# Side-chain changes in a minibinder against a Thermococcus nucleotidyltransferase

The starting design is a 64-residue minibinder, with one helix and four strands, modelled against a nucleotidyltransferase from Thermococcus.

Target sequence: MVENILFEPRSLVAKTLLSGVPLSRNDRRYFYDFLEDYSEAEVLAYDLREILAEKVRVILTRKVQKLGDFYDLYLLYKYGLKVSKYKEAIIEKVVPVLRYEKYLENFRRNKASFNMRLDTILDEYELRLLNVEPDDNFVSFFNSLVKDIMKILDEIEI

Starting binder: MSKKERKILEFALENGAKAYRIELEDYQEGKPIPALLLLDENGKPAAYFFADENGEVTSAISID

A model of the two together, with the target as the first chain:
Amino acid sequence: MVENILFEPRSLVAKTLLSGVPLSRNDRRYFYDFLEDYSEAEVLAYDLREILAEKVRVILTRKVQKLGDFYDLYLLYKYGLKVSKYKEAIIEKVVPVLRYEKYLENFRRNKASFNMRLDTILDEYELRLLNVEPDDNFVSFFNSLVKDIMKILDEIEI
Amino acid sequence: MSKKERKILEFALENGAKAYRIELEDYQEGKPIPALLLLDENGKPAAYFFADENGEVTSAISID
Repeated sequence: MVENILFEPRSLVAKTLLSGVPLSRNDRRYFYDFLEDYSEAEVLAYDLREILAEKVRVILTRKVQKLGDFYDLYLLYKYGLKVSKYKEAIIEKVVPVLRYEKYLENFRRNKASFNMRLDTILDEYELRLLNVEPDDNFVSFFNSLVKDIMKILDEIEI
Repeated sequence: MSKKERKILEFALENGAKAYRIELEDYQEGKPIPALLLLDENGKPAAYFFADENGEVTSAISID
């Protein structure tokens, strides 16, 4: 899809998952080829604000809603990232992809019916995968998130 | 290395991907957020994995 970076990615020197980990003989054999090319590296990481905006863009342009996308936004919210604060970034992520007919069609459908309740996207299988029922904090967050996204949708005229 | 971290590394090995430890910025308290970054076979970010206060990987955010 369109790559439209809004927040400068960070170049970080990152350690491997094996840094400082004593390896057994079996582990050395299992990871043998990997070890030759797996060392401390310079990596490019997206800003969490970029991830937030991209997640909302995905939600608004996909055909079938998935609970996991909303839970990802809940995680970002707990780290201090609120959708309501990034309305302009979200619009900048969404509008360019609407030039593609499939995304435009999905967006129009989502805009017309986005006022949803949590129970409309729950299913028994996803609840079992979460290994817990959503707590009251997530329910409250979800309802507030839907309202915040609806305000953003009102600003996008198509 | 935890069981979940090992599974992430095994997944990376099997798919030509690589996983790294990074620190992201906590926008609420200004503390670093430890995370694992998964890079795909082309070196592009594909997922972030986050841990709880006990160091157990508990959530992931997929990128594209």

The binder's helix lays Leu9 and Leu13 against an aromatic patch around target Phe31 and Phe34. Its first strand runs beside target residues 12 to 17, and the following loop brings Tyr27 to target Asp47 and Arg49. The last two strands cover target Tyr46 and the helix bearing Leu75 and Tyr79.

All structures and binding effects described here come from computation, not measurement. Mutations always refer to the binder, and each variant is made from and compared with the incumbent, the best design so far.

## 1. L39K/I61K

L39K/I61K appears highly detrimental to predicted binding. In the incumbent, Leu39 only grazes target Val43, while Ile61, on the fourth strand, rests against target Asp72, Leu75 and Leu76. The variant has no reliable modelled pose, so its contacts are unknown. A charge beside those leucines is plausibly costly, but either mutation could be responsible.

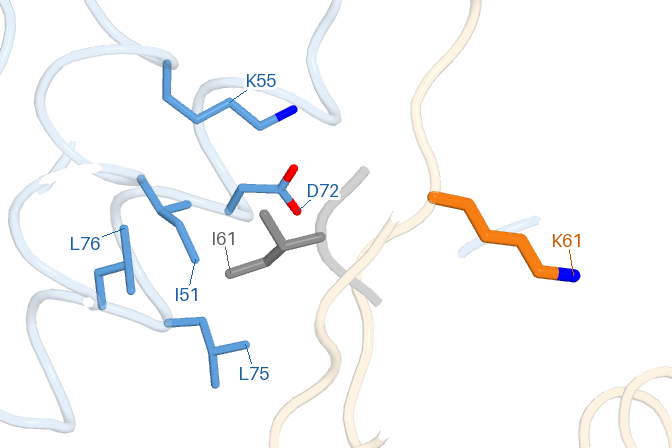
I61K, with the variant laid onto the earlier pose near target Asp72, Leu75 and Leu76; the old side chain is gray, the new one orange and target residues blue. Throughout, dashed lines are the polar contacts of just the one model drawn; the text counts only contacts that most of the models share.

## 2. Y20L/I33F

The Y20L/I33F variant loses much of its predicted affinity. Tyr20, on the first strand, normally spreads across target Ala14, Thr16, Tyr38, Ala41 and Val43, and Ile33, on the second, meets target Tyr79. Again the variant cannot be placed with confidence. Leucine may underfill the tyrosine's site, or phenylalanine may crowd its own.

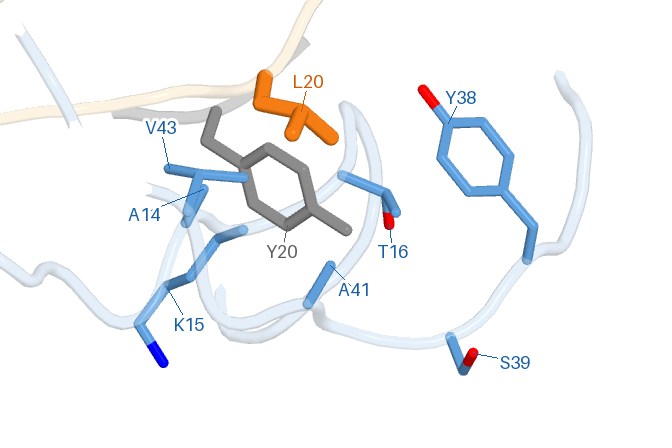
Y20L among target Ala14, Thr16, Tyr38, Ala41 and Val43.

## 3. I63V

The predicted affinity conferred by I63V trails that of the incumbent. Both side chains, at the end of the fourth strand, lie against target Tyr46, so the contacts do not explain the loss. Valine is one carbon shorter and may simply cover less of the ring.

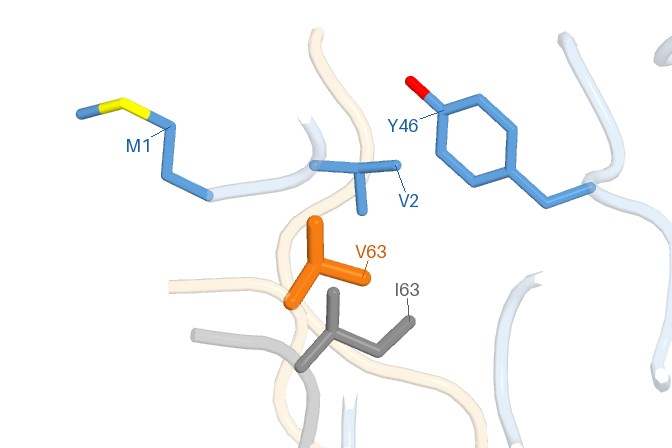
I63V beside target Met1, Val2 and Tyr46.

## 4. L13K

L13K leaves the binder's modelled hold on the target far tighter. Lysine contacts target Tyr30, Phe31 and Phe34, just as leucine does. Next to it on the helix, binder Ala12 now reaches target Phe34 and binder Glu14 hydrogen-bonds to target Tyr30, although binder Arg6 loses touch with target Phe31.

Lysine's long hydrocarbon stem can lie across aromatic rings while its charged tip stays in water, which may let the helix settle more favorably. This variant becomes the incumbent.

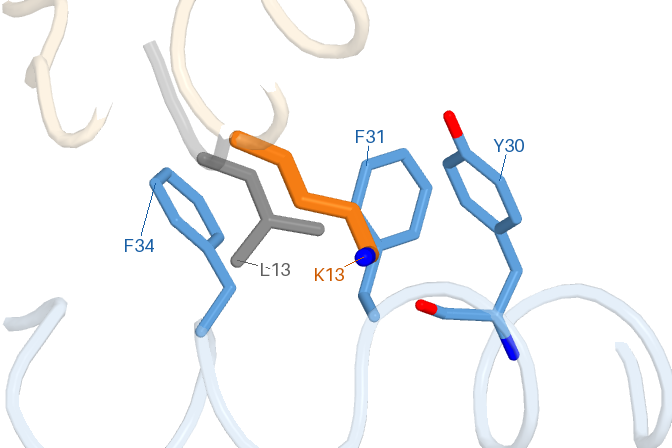
L13K against target Tyr30, Phe31 and Phe34.

## 5. R21A

Were the binder to take on R21A, the predicted result would be a large loss of binding. Arg21, on the first strand, pairs its backbone with target Lys15, lies against target Leu17 and hydrogen-bonds to that leucine's backbone. Alanine keeps only the Lys15 pairing, and the bond from binder Glu14 to target Tyr30 also goes. Strand pairing alone seems insufficient without a side chain that reaches Leu17.

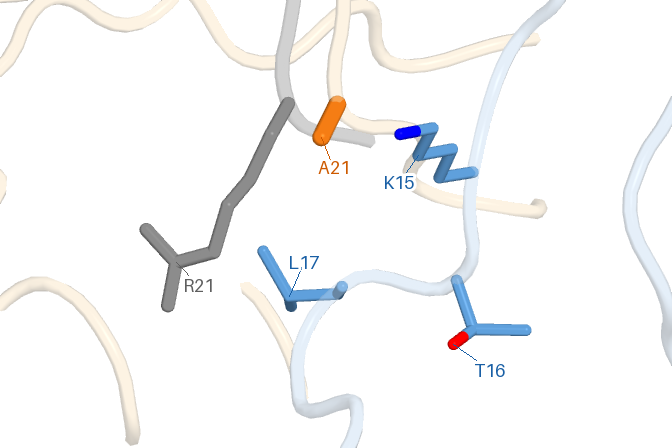
R21A beside target Lys15, Thr16 and Leu17.

## 6. Y27F/Q28E

Y27F/Q28E appears detrimental to binding in the prediction. Phenylalanine stays near target Arg49 and Leu81 but, lacking a hydroxyl, gives up Tyr27's hydrogen bond to target Asp47. Glutamate keeps contact with target Gly80 but loses Gln28's contact with target Tyr79 and its hydrogen bond to the backbone of target Lys78. Each mutation removes a hydrogen-bond donor from this loop, and their shares of the loss cannot be separated.

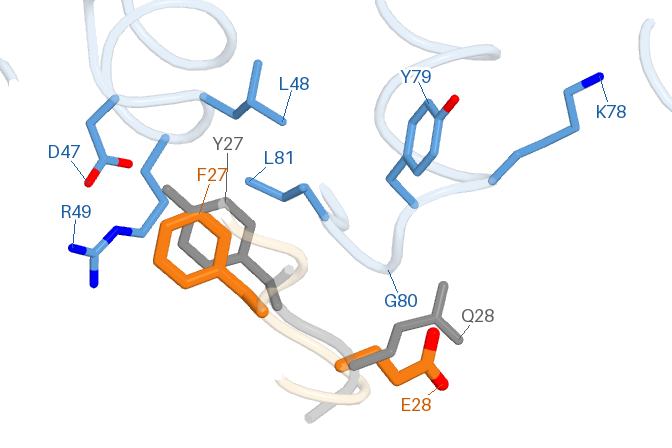
Y27F/Q28E near target Asp47, Arg49, Lys78, Tyr79 and Gly80.

## 7. L9F

The L9F variant suffers a large drop in computed affinity. Leu9 points from the helix into a cluster of target Leu18, Phe31, Phe34 and Tyr38. Phenylalanine touches all of these and adds target Leu17, yet binder Glu10 and Glu14 lose target Tyr30, and binder Met1 loses target Leu18. The larger ring probably disturbs the seating of the helix, so an added contact need not mean a better fit.

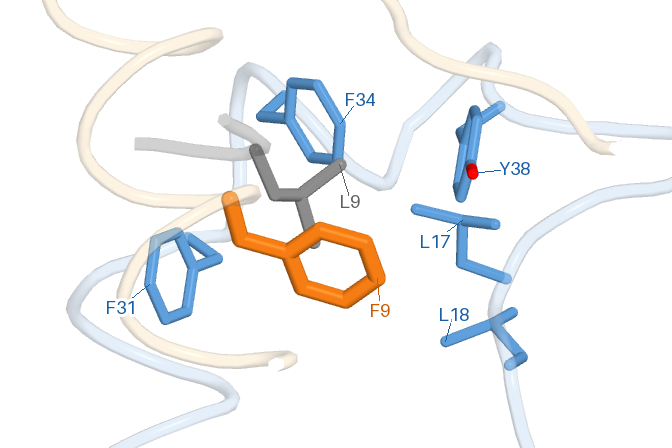
L9F among target Leu17, Leu18, Phe31, Phe34 and Tyr38.

## 8. K13T

The affinity expected from K13T falls far below the incumbent's. Threonine still meets target Phe31 and Phe34 but no longer reaches Tyr30, and the salt bridge from binder Lys18 to target Asp37 disappears. A short, beta-branched residue probably spans this patch poorly and is also less at home in a helix.

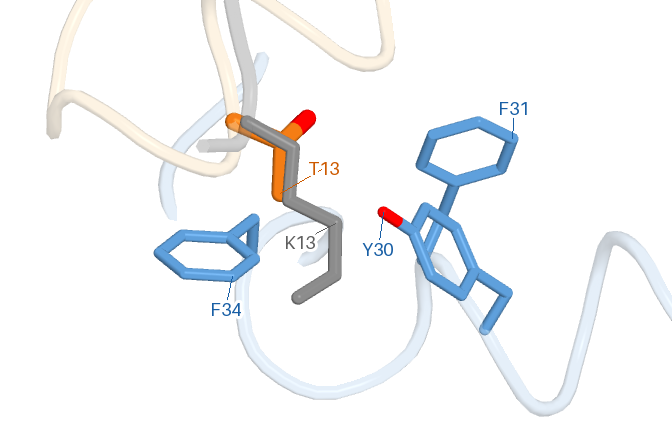
K13T against target Tyr30, Phe31 and Phe34.

## 9. R21P

R21P leaves the predicted grip on the target looser. Proline has no backbone NH, and the pairing with target Lys15 is lost along with the hydrogen bond to target Leu17. Its ring does rest on target Thr16 and Leu17. That may be why it costs less than alanine, which keeps the pairing but misses Leu17.

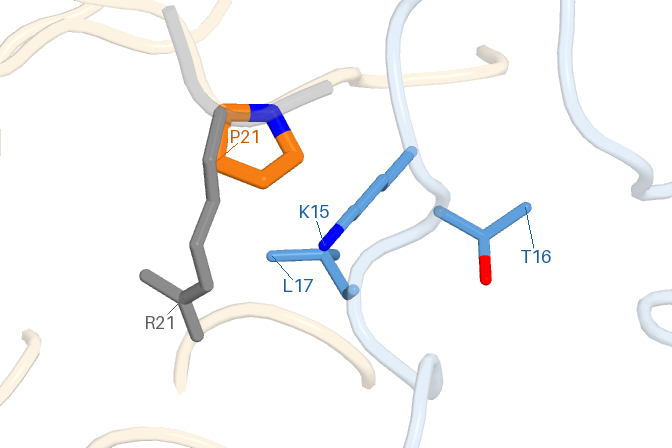
R21P beside target Lys15, Thr16 and Leu17.

## 10. I22V/Y27F

With I22V/Y27F, the binder would be expected to bind much more weakly. On the first strand, valine keeps Ile22's contact with target Leu12 and adds Ala14. Phe27 retains target Leu48, Arg49 and Leu81 but again lacks the bond to Asp47, and binder Lys18 loses its salt bridge to target Asp37. Both variants containing Y27F fare worse, which suggests a role for the hydroxyl, though neither isolates it.

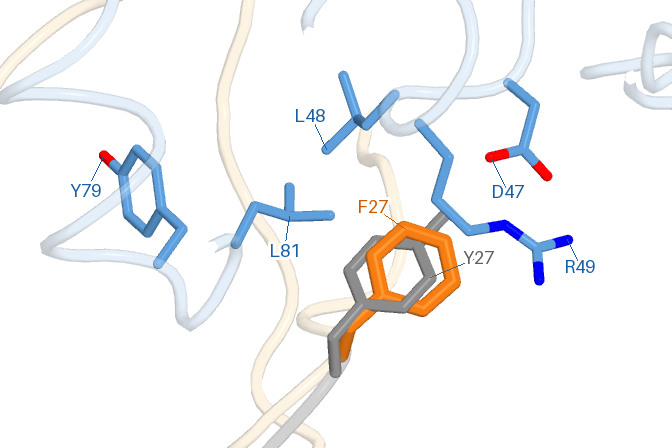
Y27F near target Asp47, Leu48, Arg49 and Leu81.

## 11. L9W

L9W appears severely detrimental to modelled binding. Tryptophan keeps target Phe31 but trades Leu18, Phe34 and Tyr38 for Thr16 and Leu17. Binder Lys18 also loses its hydrogen bond to the backbone of target Asp37. Taken with L9F, this suggests a site that fits leucine and has little room for an aromatic ring.

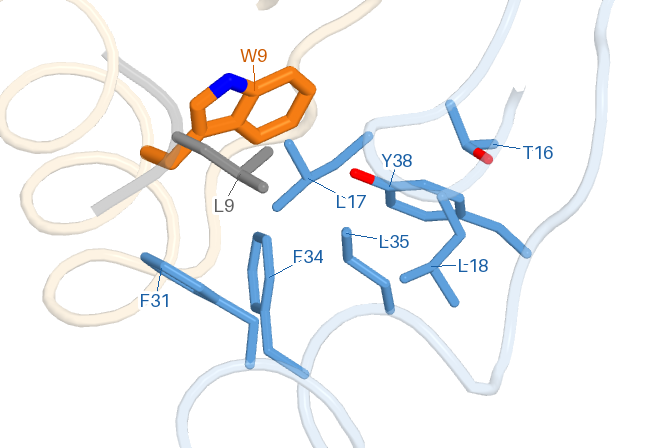
L9W among target Thr16, Leu17, Leu18, Phe31, Phe34 and Tyr38.

## 12. K13L/I61Y

The K13L/I61Y variant is predicted to lose a great deal of affinity. Leu13 keeps the same aromatic partners, but binder Ala12 loses target Phe34. Tyr61 leaves target Asp72, Leu75 and Leu76 for Ile51 and Lys55, perhaps because it is too large for the isoleucine's place. Since K13L undoes a large computed gain, the separate cost of I61Y is unknown.

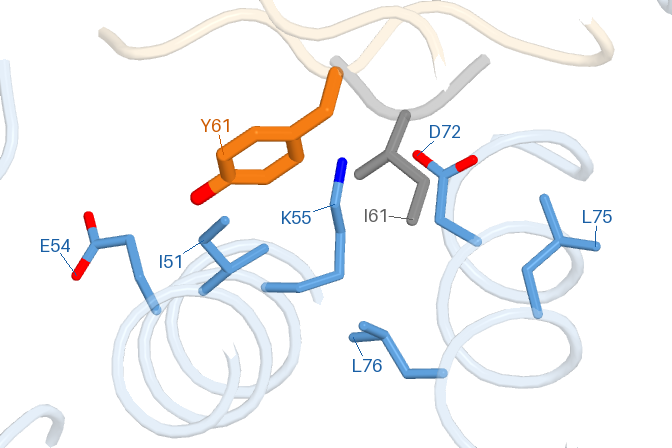
I61Y near target Ile51, Lys55, Asp72, Leu75 and Leu76.

## 13. A12Y

The computed affinity with A12Y is below the incumbent's. Ala12 sits directly against target Phe34, whereas tyrosine only brushes it and the binder's pose shifts. Binder Arg6 loses its salt bridge to target Asp27, binder Leu9 loses target Leu18, and binder Met1 moves to target Asp27 and Tyr30. The helix seems to approach too closely here to admit a large side chain.

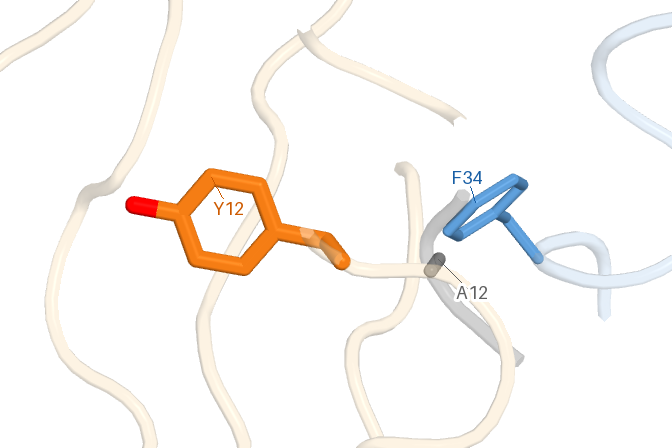
A12Y beside target Phe34, with the old binder laid onto the new pose.

## 14. Y27H/I33V

Y27H/I33V leaves the predicted hold far looser. Histidine keeps only target Arg49, giving up the hydrogen bond to Asp47 and the contacts with Leu48 and Leu81. Valine, like Ile33, meets target Tyr79. The visible change is greatest at position 27, where the smaller, more polar ring may fill the site poorly, but I33V could also contribute.

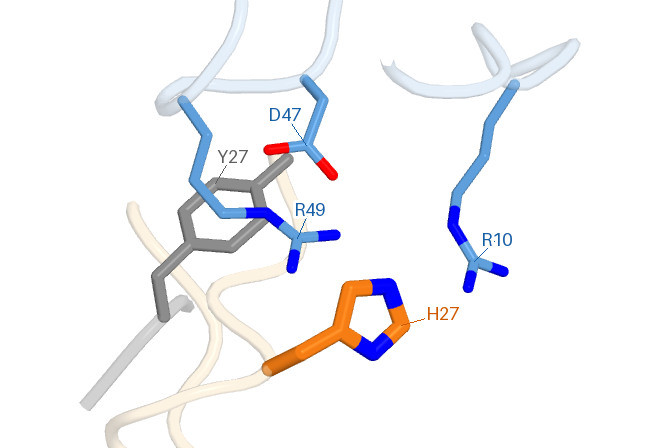
Y27H near target Arg10, Asp47 and Arg49, with the old binder laid onto the new pose.

## 15. Y48F

Were the binder to adopt Y48F, the expected result would be a loss of binding. Tyr48, on the third strand, touches target Leu48 and hydrogen-bonds to the backbone of target Tyr46. Phenylalanine keeps Leu48 and adds target Ile51 but cannot form that bond. Only the hydroxyl differs, so the polar link appears to be worth more than the added nonpolar contact.

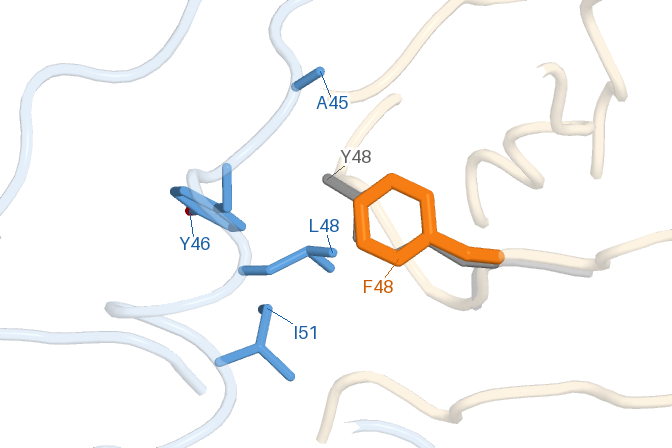
Y48F among target Ala45, Tyr46, Leu48 and Ile51.

## 16. D26P/A51L

D26P/A51L appears beneficial to predicted binding. Position 26, in the loop, has no persistent target contact as either residue, and Leu51, on the third strand, just grazes target Tyr79, where alanine has no steady contact. Binder Tyr27 gains closer contact with target Asp47 and a hydrogen bond to the backbone of target Leu48, and binder Leu37 reaches target Ala45. Binder Tyr48 loses its contact with target Leu48, and binder Ser62 a hydrogen bond to target Lys55.

The benefit looks indirect. Proline may stiffen the loop that presents Tyr27, or leucine may firm up the binder's sheet, but neither is tested alone. Both are carried forward.

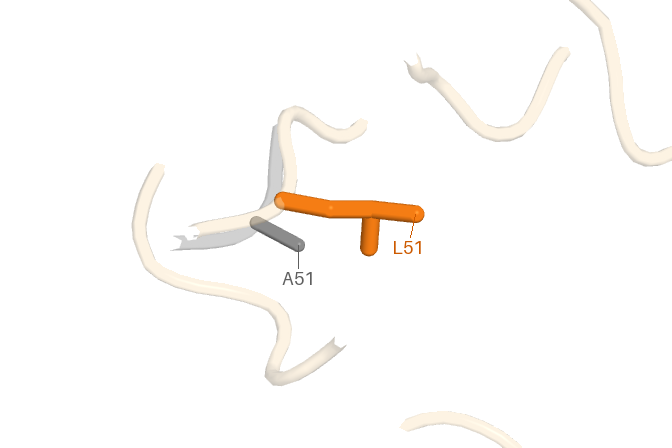
A51L, with no target residue close enough to be drawn.

## The final design

The best design overall carries L13K/D26P/A51L and is predicted to bind far better than the start, with a confidently modelled interface.

Final binder: MSKKERKILEFAKENGAKAYRIELEPYQEGKPIPALLLLDENGKPAAYFFLDENGEVTSAISID

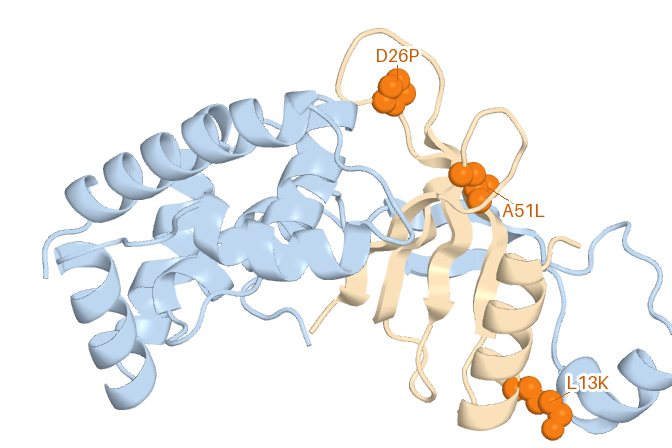
The final complex, with the target pale blue, the binder pale orange and the side chains that differ from the start as orange spheres.

## What this target wants

Against the patch formed by target Tyr30, Phe31 and Phe34, the predictions favor a closely seated binder helix: leucine at position 9, a small residue at 12 and lysine, rather than leucine or threonine, at 13. Aromatic rings at 9 or 12 are best avoided.

On the binder's first strand, they favor Arg21, which both pairs with target Lys15 and reaches target Leu17. Farther along the interface, they favor keeping binder Tyr48 for its hydrogen bond to the backbone of target Tyr46, and isoleucine over valine at 63.

Binder Tyr20 in the site around target Tyr38 and Val43, Tyr27 at target Asp47 and Arg49, and Ile61 on target Leu75 and Leu76 also carry much of the modelled interface. They are worth retaining, though the evidence comes only from paired mutations, as does the support for Pro26 and Leu51. Overall, the predictions favor side chains sized to their sites and intact hydrogen bonds over added bulk at positions that already fit.